# Fitting a nanobody to a DUF218 domain

How can a binder cover greasy side chains while satisfying the charges and backbone groups around them? This site on a DUF218 domain-containing protein from Enterococcaceae poses that problem. Its helices and loops place hydrophobic residues beside acidic, basic and hydroxyl groups, which need new partners wherever a binder displaces water.

Nothing here is measured: both the structures and the effects on binding are computed predictions.

Target sequence: MLTYADAINNLAKFCGKKDLESLTQTNLKEQFNIEQVDVLVLLGGSILSGGDCLTKAINNNIAKKYLIVGGYGHTSASLFENMEKEYPNSTKEINSEAELFAKYLELKYKLTADFLETKSTNCGNNITNLLELVRENNLEMESILLIQDATMQLRMDVTLRKYISSDVTIINYPAYEVEVTSSDNQLRYSSVIAGMWDTERYISLLMGEIPRLTDNLTGYGPKGKDFLVHIDIPENITASYEVLKEIFPDATRIANPDFA

Starting nanobody: QVQLVESGGGLAQAGGSLRLSCAASGRTSSIKVMAWFRQPPGKEREFVAAGITRSGKTYYADSVKGRFTISRDNAKNTVYLQMNSLKPEDTAVYYCAAQRLLFVGGPQLYDYWGQGTQVTVSS

The predicted pose of the binder on its target:
């Protein structure tokens, strides 16, 4: 019988697709036989630790070009609030997640990204606007590394695959990894991550992914809205989702066309 | 600069066949993908098929898979769309497109476009 913690961690591992052990040239060489990707992108919609993740990538010189993509979506208010707590008065003239992360890199690390995309409002146009930015700036993209909130990482991968050739190497690296444990009927994170979602919010985000990724009339796959390529949902993931639905019946998020 | 010229459109009966051609000229050496899009009456332009120049891989919209075939004659810098088992729903202006990156979907991602050729399928 699956525990609630096991079910949450199953969803987290599935949604938080990770193809690279660490953001180093050594691991890129070992796992993909390249020293750098052509494009590395931090996608908005994550907690501030996404900026720390991007910084590690820049400092380890694992990409030819570093991009930040993201406008304003349903998770942006939390990100802006956390930025203001760490750097008071830092977000006054900022209207996008990409600009926020760029400011975070500047203030905390004295680093800059190469390009920003600031108009995206959903998963689909995050990807198409990213690809337009690559094209408009004449960047090469035979390899790309995607960094997104761990709850959304897989969905970004399968959305991107709708638009590019399988000749392109896609490498997934979620902005964070965390496990949930159960003690005294309480769910807790196994480690501390600054600015992390509270556990109920994290579970809600994970559970919202499963209906979107399931290829049926209401999902985001080809049989439904056709926002992403078909994928099969493993039986253990379906089982984990059903266990959690009994306890968190209102946790699943209905897709909003403006923020899909 | 690259120029694309389509030909081979026209009228067909349902169940029939047509073959479209797209001749590329100019600075064609930088092109990595050649594709066909179509615009049905009153609808937005939609992806039909794409071919990757280097690898030869092909991609098809689900609505045409198994009925349409994209192919290329490298000597003539020409790409073809063989359209079999035509349906009235295939009625559209068909456009040839090309680009310098390994992108296959999204008309906004293509650098060069032809003028279009009309295909009309009657029942």
């Amino acid at each position: 019988m699956l525990t609630y913690a096991d079910a949450i961690n199953n969803l987290a591992k599935f949604c938080g697709k990770k193809d690279l052990e660490s953001l180093t040239q050594t691991n890129l060489k070992e796992q993909f036989n390249i020293e750098q990707v052509d494009v590395l992108v931090l996608l908005g919609g994550s907690i501030l630790s996404g900026g720390d993740c991007l910084t590690k990538a820049i400092n380890n010189n694992i990409a030819k070009k570093y991009l930040i993509v993201g406008g304003y979506g349903h998770t942006s208010a939390s990100l802006f609030e956390n930025m203001e707590k760490e750097y008071p008065n830092s977000t006054k003239e900022i209207n996008s997640e990409a600009e926020l992360f760029a400011k975070y890199l500047e203030l905390k690390y004295k680093l800059t990204a190469d390009f920003l995309e600031t108009k995206s409002t959903n998963c689909g146009n995050n990807i198409t606007n990213l690809l337009e930015l690559v094209r408009e700036n004449n960047l090469e993209m035979e390899s790309i590394l995607l960094i997104q909130d761990a709850t959304m990482q897989l969905r970004m991968d399968v959305t991107l695959r709708k638009y590019i050739s399988s000749d392109v190497t896609i490498i997934n690296y979620p902005a964070y990894e965390v496990e949930v444990t159960s003690s005294d009927n309480q769910l807790r994170y196994s480690s501390v991550i600054a600015g992390m979602w509270d556990t109920e919010r994290y579970i809600s985000l994970l559970m919202g992914e499963i209906p979107r990724l399931t290829d049926n009339l209401t999902g985001y796959g080809p049989k439904g809205k056709d926002f992403l390529v078909h994928i099969d949902i493993p039986e253990n993931i379906t089982a984990s989702y059903e266990v959690l639905k009994e306890i968190f019946p209102d946790a699943t998020r209905i897709a909003n066309p403006d923020f899909a | 600069q690259v120029q694309l010229v389509e030909s081979g459109g026209g009228l067909a009966q349902a169940g029939g066949s047509l073959r479209l051609s797209c001749a590329a000229s100019g600075r064609t050496s930088s092109i990595k993908v050649m594709a066909w899009f179509r615009q049905p009456p009153g609808k937005e332009r939609e992806f039909v098929a794409a071919g990757i120049t280097r690898s030869g891989k092909t991609y098809y919209a689900d609505s045409v898979k198994g009925r349409f075939t994209i192919s290329r004659d490298n000597a003539k810098n020409t790409v073809y769309l063989q359209m079999n088992s035509l349906k009235p729903e295939d009625t559209a202006v068909y456009y040839c497109a090309a680009q310098r990156l390994l992108f296959v979907g999204g008309p906004q991602l293509y650098d060069y476009w032809g003028q279009g050729t009309q295909v009309t399928v009657s029942s």

Numbering runs sequentially along each chain, without an antibody scheme. Every residue numbered above 123 belongs to the target, and all others named belong to the binder. Each trial modifies the incumbent, the best design so far, and is judged against it.

## CDR2 and the hydrophobic patch

Trial 1. Binder Ser55 hydrogen-bonds to target Asp167, Leu102 pairs backbones with Ser165 and touches Val168, and Phe103 sits against Leu131, Val134, Met141 and Ile164. Would Ser55Tyr, Leu102Tyr and Phe103His together change binding?

Prediction: Yes, it becomes far weaker. No reliable pose emerges. Histidine may be too polar for the hydrophobic patch, but the three effects cannot be separated.

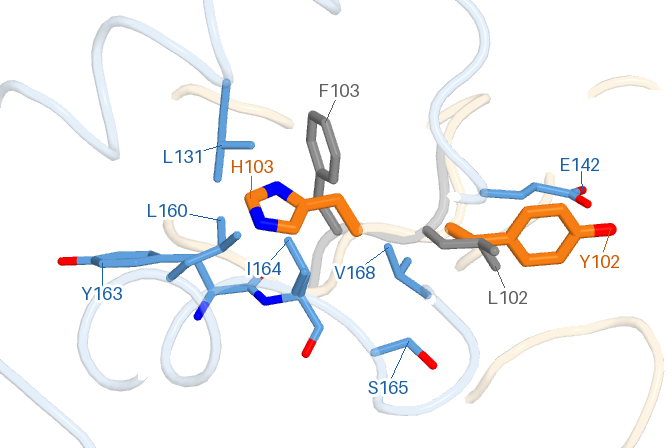
Phe103His and Leu102Tyr are overlaid on the incumbent's pose near target Leu131, Ile164 and Val168, with old side chains gray, new ones orange and target residues blue. Dashes in these pictures mark polar contacts in a single prediction; a bond that most other predictions lack is treated as absent in the text.

Trial 2. Assume Ser55Ile alone replaces the hydroxyl that bonds to target Asp167. Is binding predicted to drop?

Prediction: Yes, sharply. Isoleucine only grazes Asp167. Binder Leu109 gains contact with Tyr163, but Ile52 and Lys57 lose packing and Arg54 loses its salt bridge to Glu142. A small hydrogen-bond donor probably helps seat CDR2 against the carboxylate.

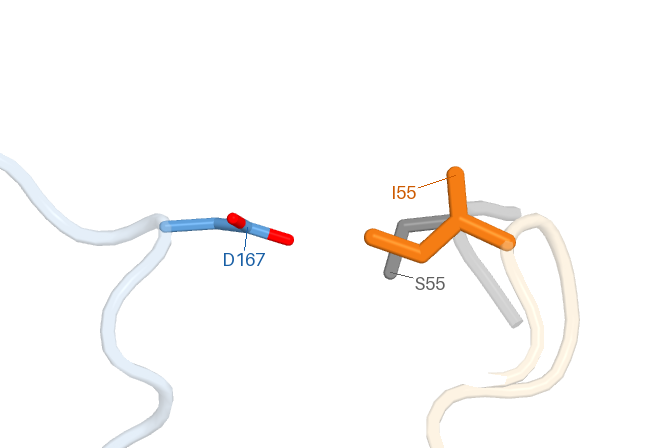
Ser55Ile is shown beside target Asp167.

Trial 3. Binder Tyr59 hydrogen-bonds to target Ser165 and Ser166, while Phe103 covers the hydrophobic patch. Is Tyr59Met with Phe103Glu worth synthesizing for tighter binding?

Prediction: No, it is expected to bind much worse, and its placement is uncertain. Burying a carboxylate and losing the tyrosine hydroxyl could both contribute.

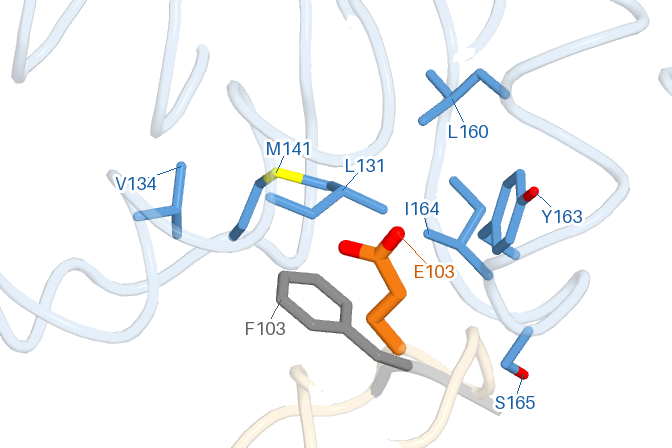
Phe103Glu is overlaid on the incumbent's pose among target Leu131, Val134, Met141 and Ile164.

Trial 4. Binder Lys57 bonds to target Ser166 and Asp167, Val104 pairs backbones with Tyr163 and touches Ile164 and Ser165, and Leu109 rests on Leu131 and Glu132. Would Lys57Ser, Val104Ile and Leu109Phe alter binding?

Prediction: No, essentially not, so the incumbent stays. Ile104 keeps valine's contacts and Phe109 keeps Leu131, while Ser57 scarcely reaches Asp167. Binder Gly105 loses its backbone bond and Gln108 its packing. Either the lost contacts matter little or the larger hydrophobic groups compensate.

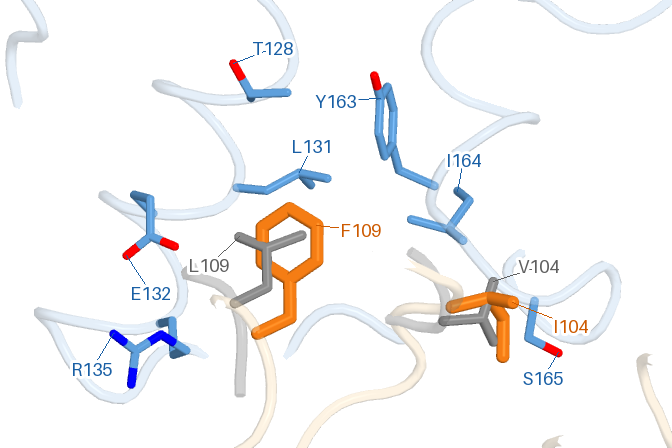
Val104Ile and Leu109Phe appear with target Leu131, Glu132, Tyr163 and Ile164.

Trial 5. Binder Ile52 lies against target Ser165. If Ile52Tyr is introduced, is binding predicted to drop?

Prediction: Yes, it falls. Tyr52 still touches Ser165, but binder Tyr59 loses its contacts with that serine and the Ser166 backbone. The new ring may displace its neighbour, a cost that fresh contacts from binder Lys32 and Arg100 apparently fail to repay.

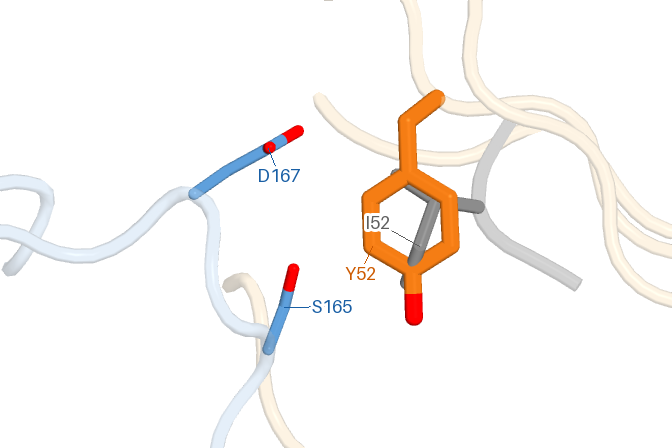
Ile52Tyr is shown with target Ser165 and Asp167.

Trial 6. Binder Ser55 bonds to target Asp167, and Leu102 meets Ser165 and Val168. Is Ser55Tyr with Leu102Tyr worth making for tighter binding?

Prediction: No, it probably binds far worse, and no dependable pose appears. This pair is thus damaging even with Phe103 intact. Trial 2 casts suspicion on losing Ser55, although neither tyrosine is tested alone.

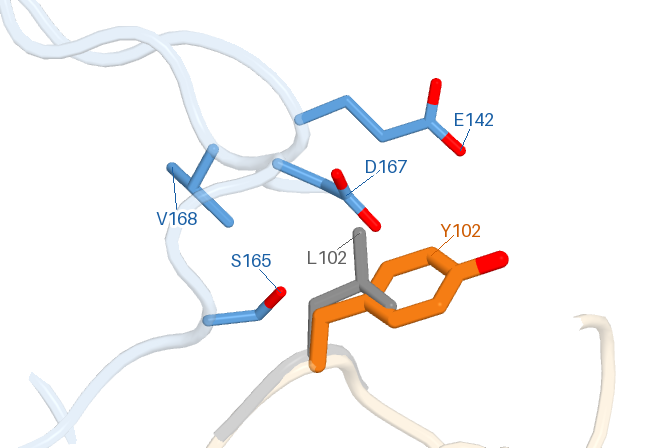
Leu102Tyr appears near target Glu142, Ser165 and Val168.

## CDR3 along the target helices

Trial 7. Binder Leu101 leans on target Val134 and Arg135, beside Phe103 on the hydrophobic patch. Would Leu101Met with Phe103Glu bind any differently?

Prediction: Yes, far more weakly, with no trustworthy geometry to inspect. Both variants containing Glu103 fare badly, suggesting that the patch disfavors charge, though each carries another substitution.

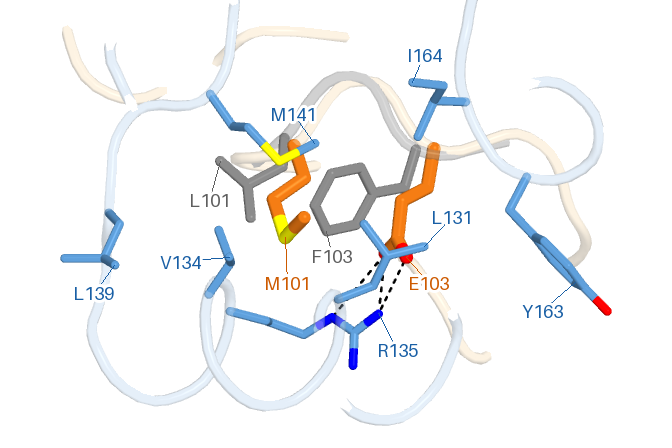
Phe103Glu and Leu101Met are shown with target Leu131, Val134, Arg135 and Met141.

Trial 8. Binder Gly105 shares a backbone hydrogen bond with target Tyr163. Assume Gly105Arg is introduced. Is binding predicted to drop?

Prediction: No, it is predicted to rise, and this variant becomes the incumbent. The backbone bond disappears, but Arg105 lies against target Lys162. Both are positive, so the benefit plausibly comes from packing by arginine's long hydrocarbon stem.

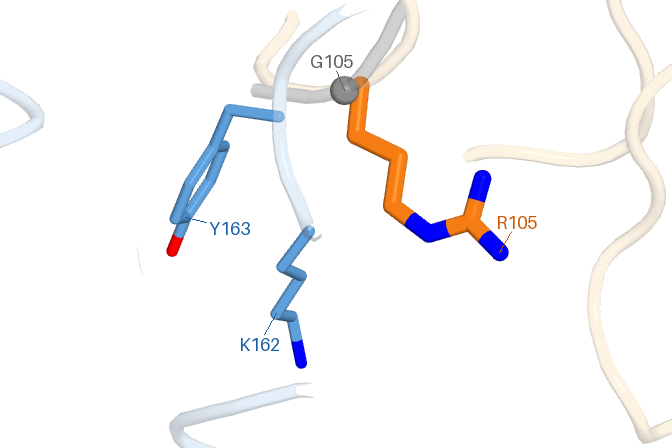
Gly105Arg is shown beside target Lys162 and Tyr163.

Trial 9. Binder Val104 bonds to the target Tyr163 backbone and touches Ile164 and Ser165, whereas Tyr110 only brushes Arg135. Is Val104Pro with Tyr110Met worth synthesizing for higher affinity?

Prediction: No, expected binding is much worse. Met110 remains peripheral, and binder Ile52 loses contact with Ser165. Pro104 keeps its packing but loses the backbone bond. Proline has no amide hydrogen to donate, making it the likelier culprit, though it is not isolated.

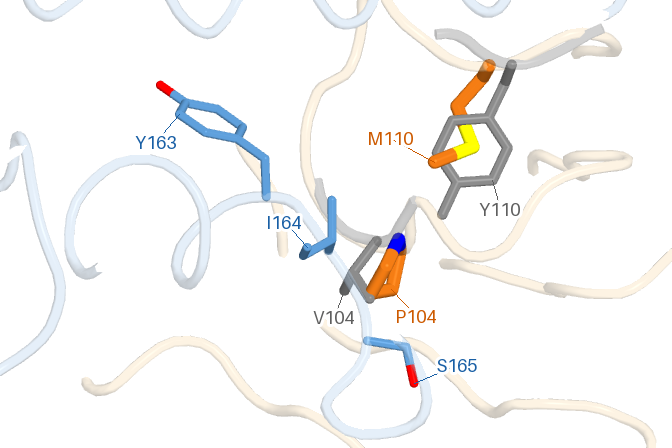
The Val104Pro and Tyr110Met variant appears with target Tyr163, Ile164 and Ser165.

Trial 10. In the incumbent, Arg54 only skims target Glu142, Leu102 meets Ser165 and Val168, and Gly106 has no consistent partner. Would Arg54Ser, Leu102Lys and Gly106Leu change binding?

Prediction: Yes, it strengthens, and all three are carried forward. Lys102 preserves leucine's contacts and adds a salt bridge to Glu142, Leu106 covers Thr128 and Tyr163, and Ser54 grazes Asp167. Binder Arg105 and Gln108 gain hydrogen bonds to the Lys162 backbone and Glu132, respectively. Charge pairing and added hydrophobic cover may both help.

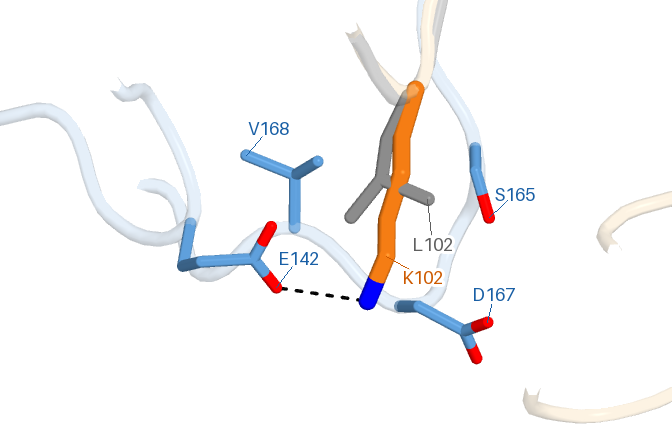
Leu102Lys is shown with target Glu142, Ser165 and Val168.

## The polar rim and its neighbours

Trial 11. Binder Lys57 hydrogen-bonds to target Ser166 and forms a salt bridge with Asp167, while Arg105 engages Lys162. With Lys57His and Arg105Trp, is binding predicted to drop?

Prediction: Yes, it declines. His57 retains only a hydrogen bond to Asp167. Trp105 keeps the Lys162 backbone bond but rests on Tyr163, while binder Val104 trades packing against Tyr163 and Ile164 for Ser165. The bulky indole may be shifting CDR3, although either substitution could be responsible.

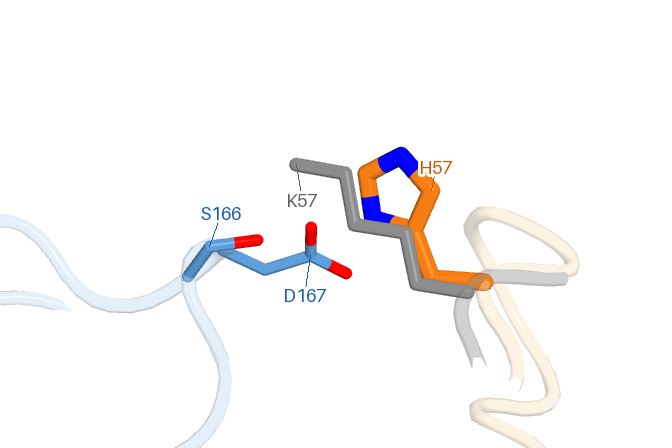
Lys57His appears beside target Ser166 and Asp167.

Trial 12. Binder Lys57 engages target Ser166 and Asp167, and Leu106 covers Thr128 and Tyr163. Is Lys57Ser with Leu106Gly worth making for tighter binding?

Prediction: No, it probably binds worse. Ser57 hardly reaches Asp167, and Gly106 only brushes Tyr163. Since Lys57Ser is tolerated within trial 4, losing leucine's packing is the more plausible cause.

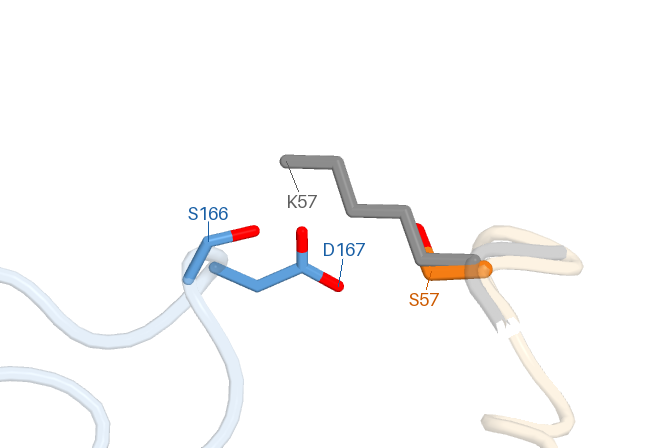
Lys57Ser is shown with target Ser166 and Asp167.

Trial 13. Binder Gln108 touches and hydrogen-bonds to target Glu132. Would Gln108Asn leave binding any different?

Prediction: No, it is essentially the same, and the incumbent stays. The shorter amide makes only glancing contact with Glu132 and Arg135. The lost bond may be worth little because water can replace it.

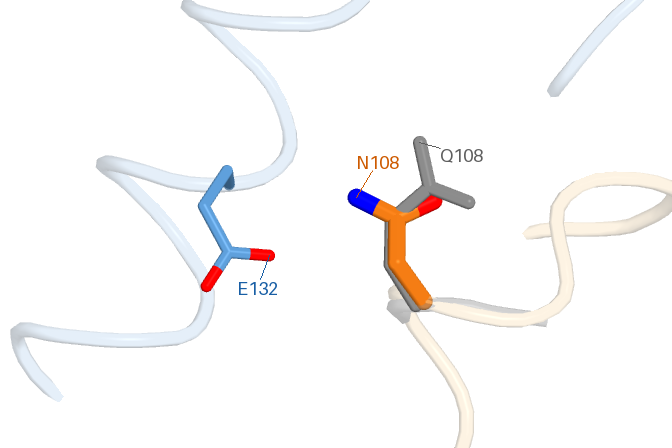
Gln108Asn is shown beside target Glu132.

Trial 14. Binder Val104 contacts target Tyr163 and Ile164, and Gln108 bonds to Glu132. Assume Val104Ile and Gln108Asn are combined. Is binding predicted to drop?

Prediction: No, it stays level, and neither is adopted here. Ile104 reproduces valine's backbone bond and packing, and Asn108 now bonds to Glu132. These conservative changes seem to preserve the fit without adding to it.

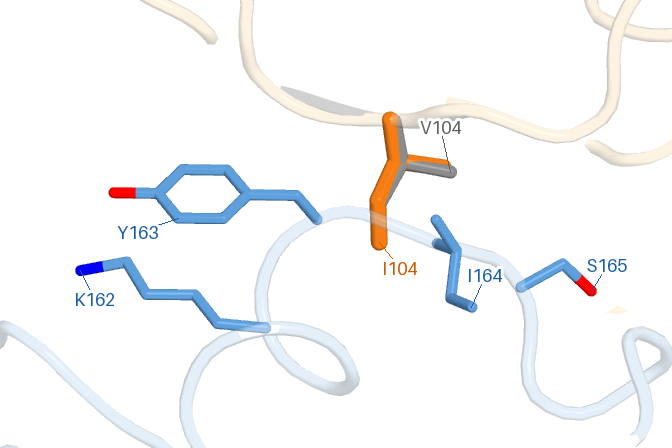
Val104Ile appears with target Lys162, Tyr163, Ile164 and Ser165.

Trial 15. Binder Lys57 bonds to target Ser166 and pairs its charge with Asp167. Is Lys57His alone worth synthesizing for tighter binding?

Prediction: Probably not, as computed binding looks unchanged, and lysine stays. His57 hydrogen-bonds to both partners, so the salt bridge appears dispensable. This points to Arg105Trp, at least alongside His57, as the liability in trial 11.

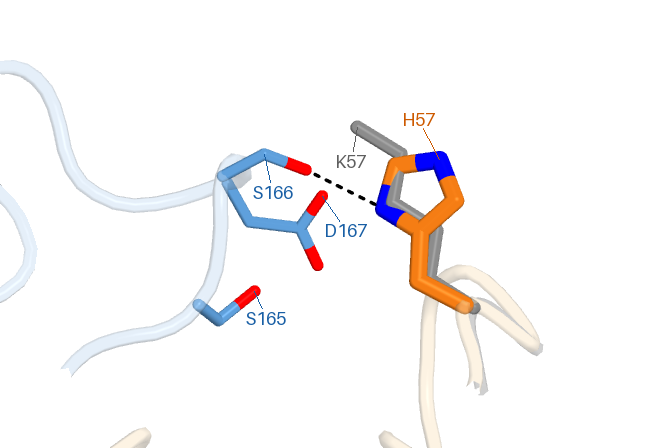
Lys57His is shown with target Ser165, Ser166 and Asp167.

## The centre and base of CDR3

Trial 16. Binder Phe103 nestles against target Leu131, Val134, Met141 and Ile164. Would Phe103Trp bind any differently?

Prediction: Yes, far more weakly. Tryptophan reaches the same residues and Arg135 too, but binder Gln108 loses hold of Glu132. Trial 13 suggests that loss alone is minor, so the larger ring probably fits poorly despite touching more.

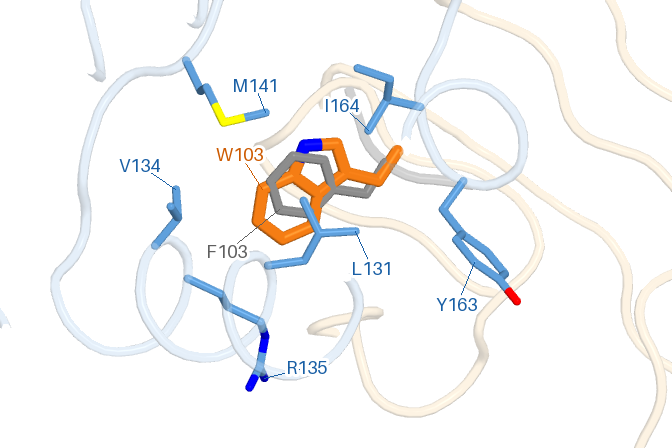
Phe103Trp appears among target Leu131, Val134, Arg135, Met141 and Ile164.

Trial 17. Binder Gln99 has no lasting target contact, while Val104 meets target Tyr163 and Ile164. If Gln99Gly and Val104Ile are introduced, is binding predicted to drop?

Prediction: No, it rises, and both join the incumbent. Gly99 still lacks a partner, Ile104 keeps valine's contacts, and binder Arg105 gains packing against Tyr163. These contacts explain little. Val104Ile looks neutral in earlier combinations, so glycine may help the loop settle, but it is never tested alone.

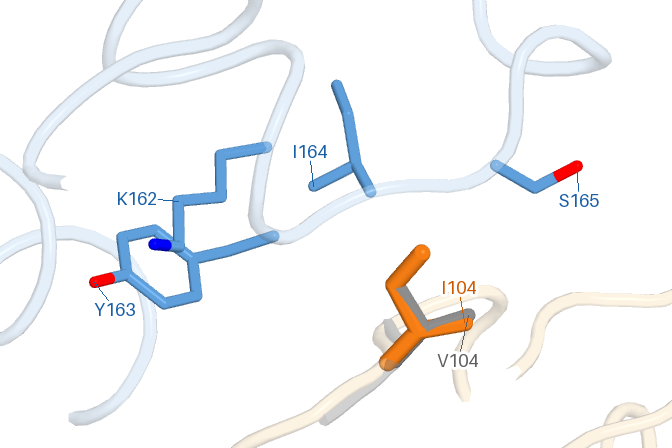
Val104Ile is shown beside target Lys162, Tyr163, Ile164 and Ser165.

## The whole interface

The trial 17 design is the best overall, carrying Arg54Ser, Gln99Gly, Leu102Lys, Val104Ile, Gly105Arg and Gly106Leu. It is predicted to bind far better than the starting nanobody, with a confidently modelled interface.

Final sequence: QVQLVESGGGLAQAGGSLRLSCAASGRTSSIKVMAWFRQPPGKEREFVAAGITSSGKTYYADSVKGRFTISRDNAKNTVYLQMNSLKPEDTAVYYCAAGRLKFIRLPQLYDYWGQGTQVTVSS

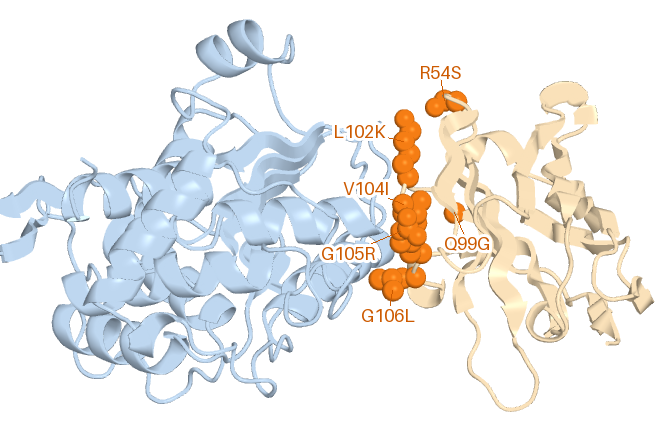
The final complex shows the target in pale blue and the binder in pale orange, with side chains that differ from the start as orange spheres.

The predictions favor a CDR3 built around Phe103, whose ring covers target Leu131, Val134, Met141 and Ile164, flanked by binder Leu101 and Leu109. Valine or isoleucine suits position 104, preserving the backbone bond to Tyr163. Arginine at 105 helps on its own. Lysine at 102, facing Glu142, and leucine at 106, facing Thr128 and Tyr163, are favored as part of a combination.

In CDR2, the predictions favor small, polar Ser55 beside target Asp167, with Ile52 leaving room for Tyr59 to bond to Ser165 and Ser166. Binder Lys32 and Asp111 retain salt bridges to Glu142 and Arg135, though neither is varied. The rim allows some choice: lysine or histidine at 57, and glutamine or asparagine at 108.

The clearest substitutions to avoid are Phe103Trp, Ser55Ile and Ile52Tyr. Combined trials also count against polar or charged residues at 103, paired tyrosines at 55 and 102, proline at 104, tryptophan at 105 and a return to glycine at 106. Overall, the predictions favor preserving the central fit while extending CDR3 side chains onto the surrounding surface.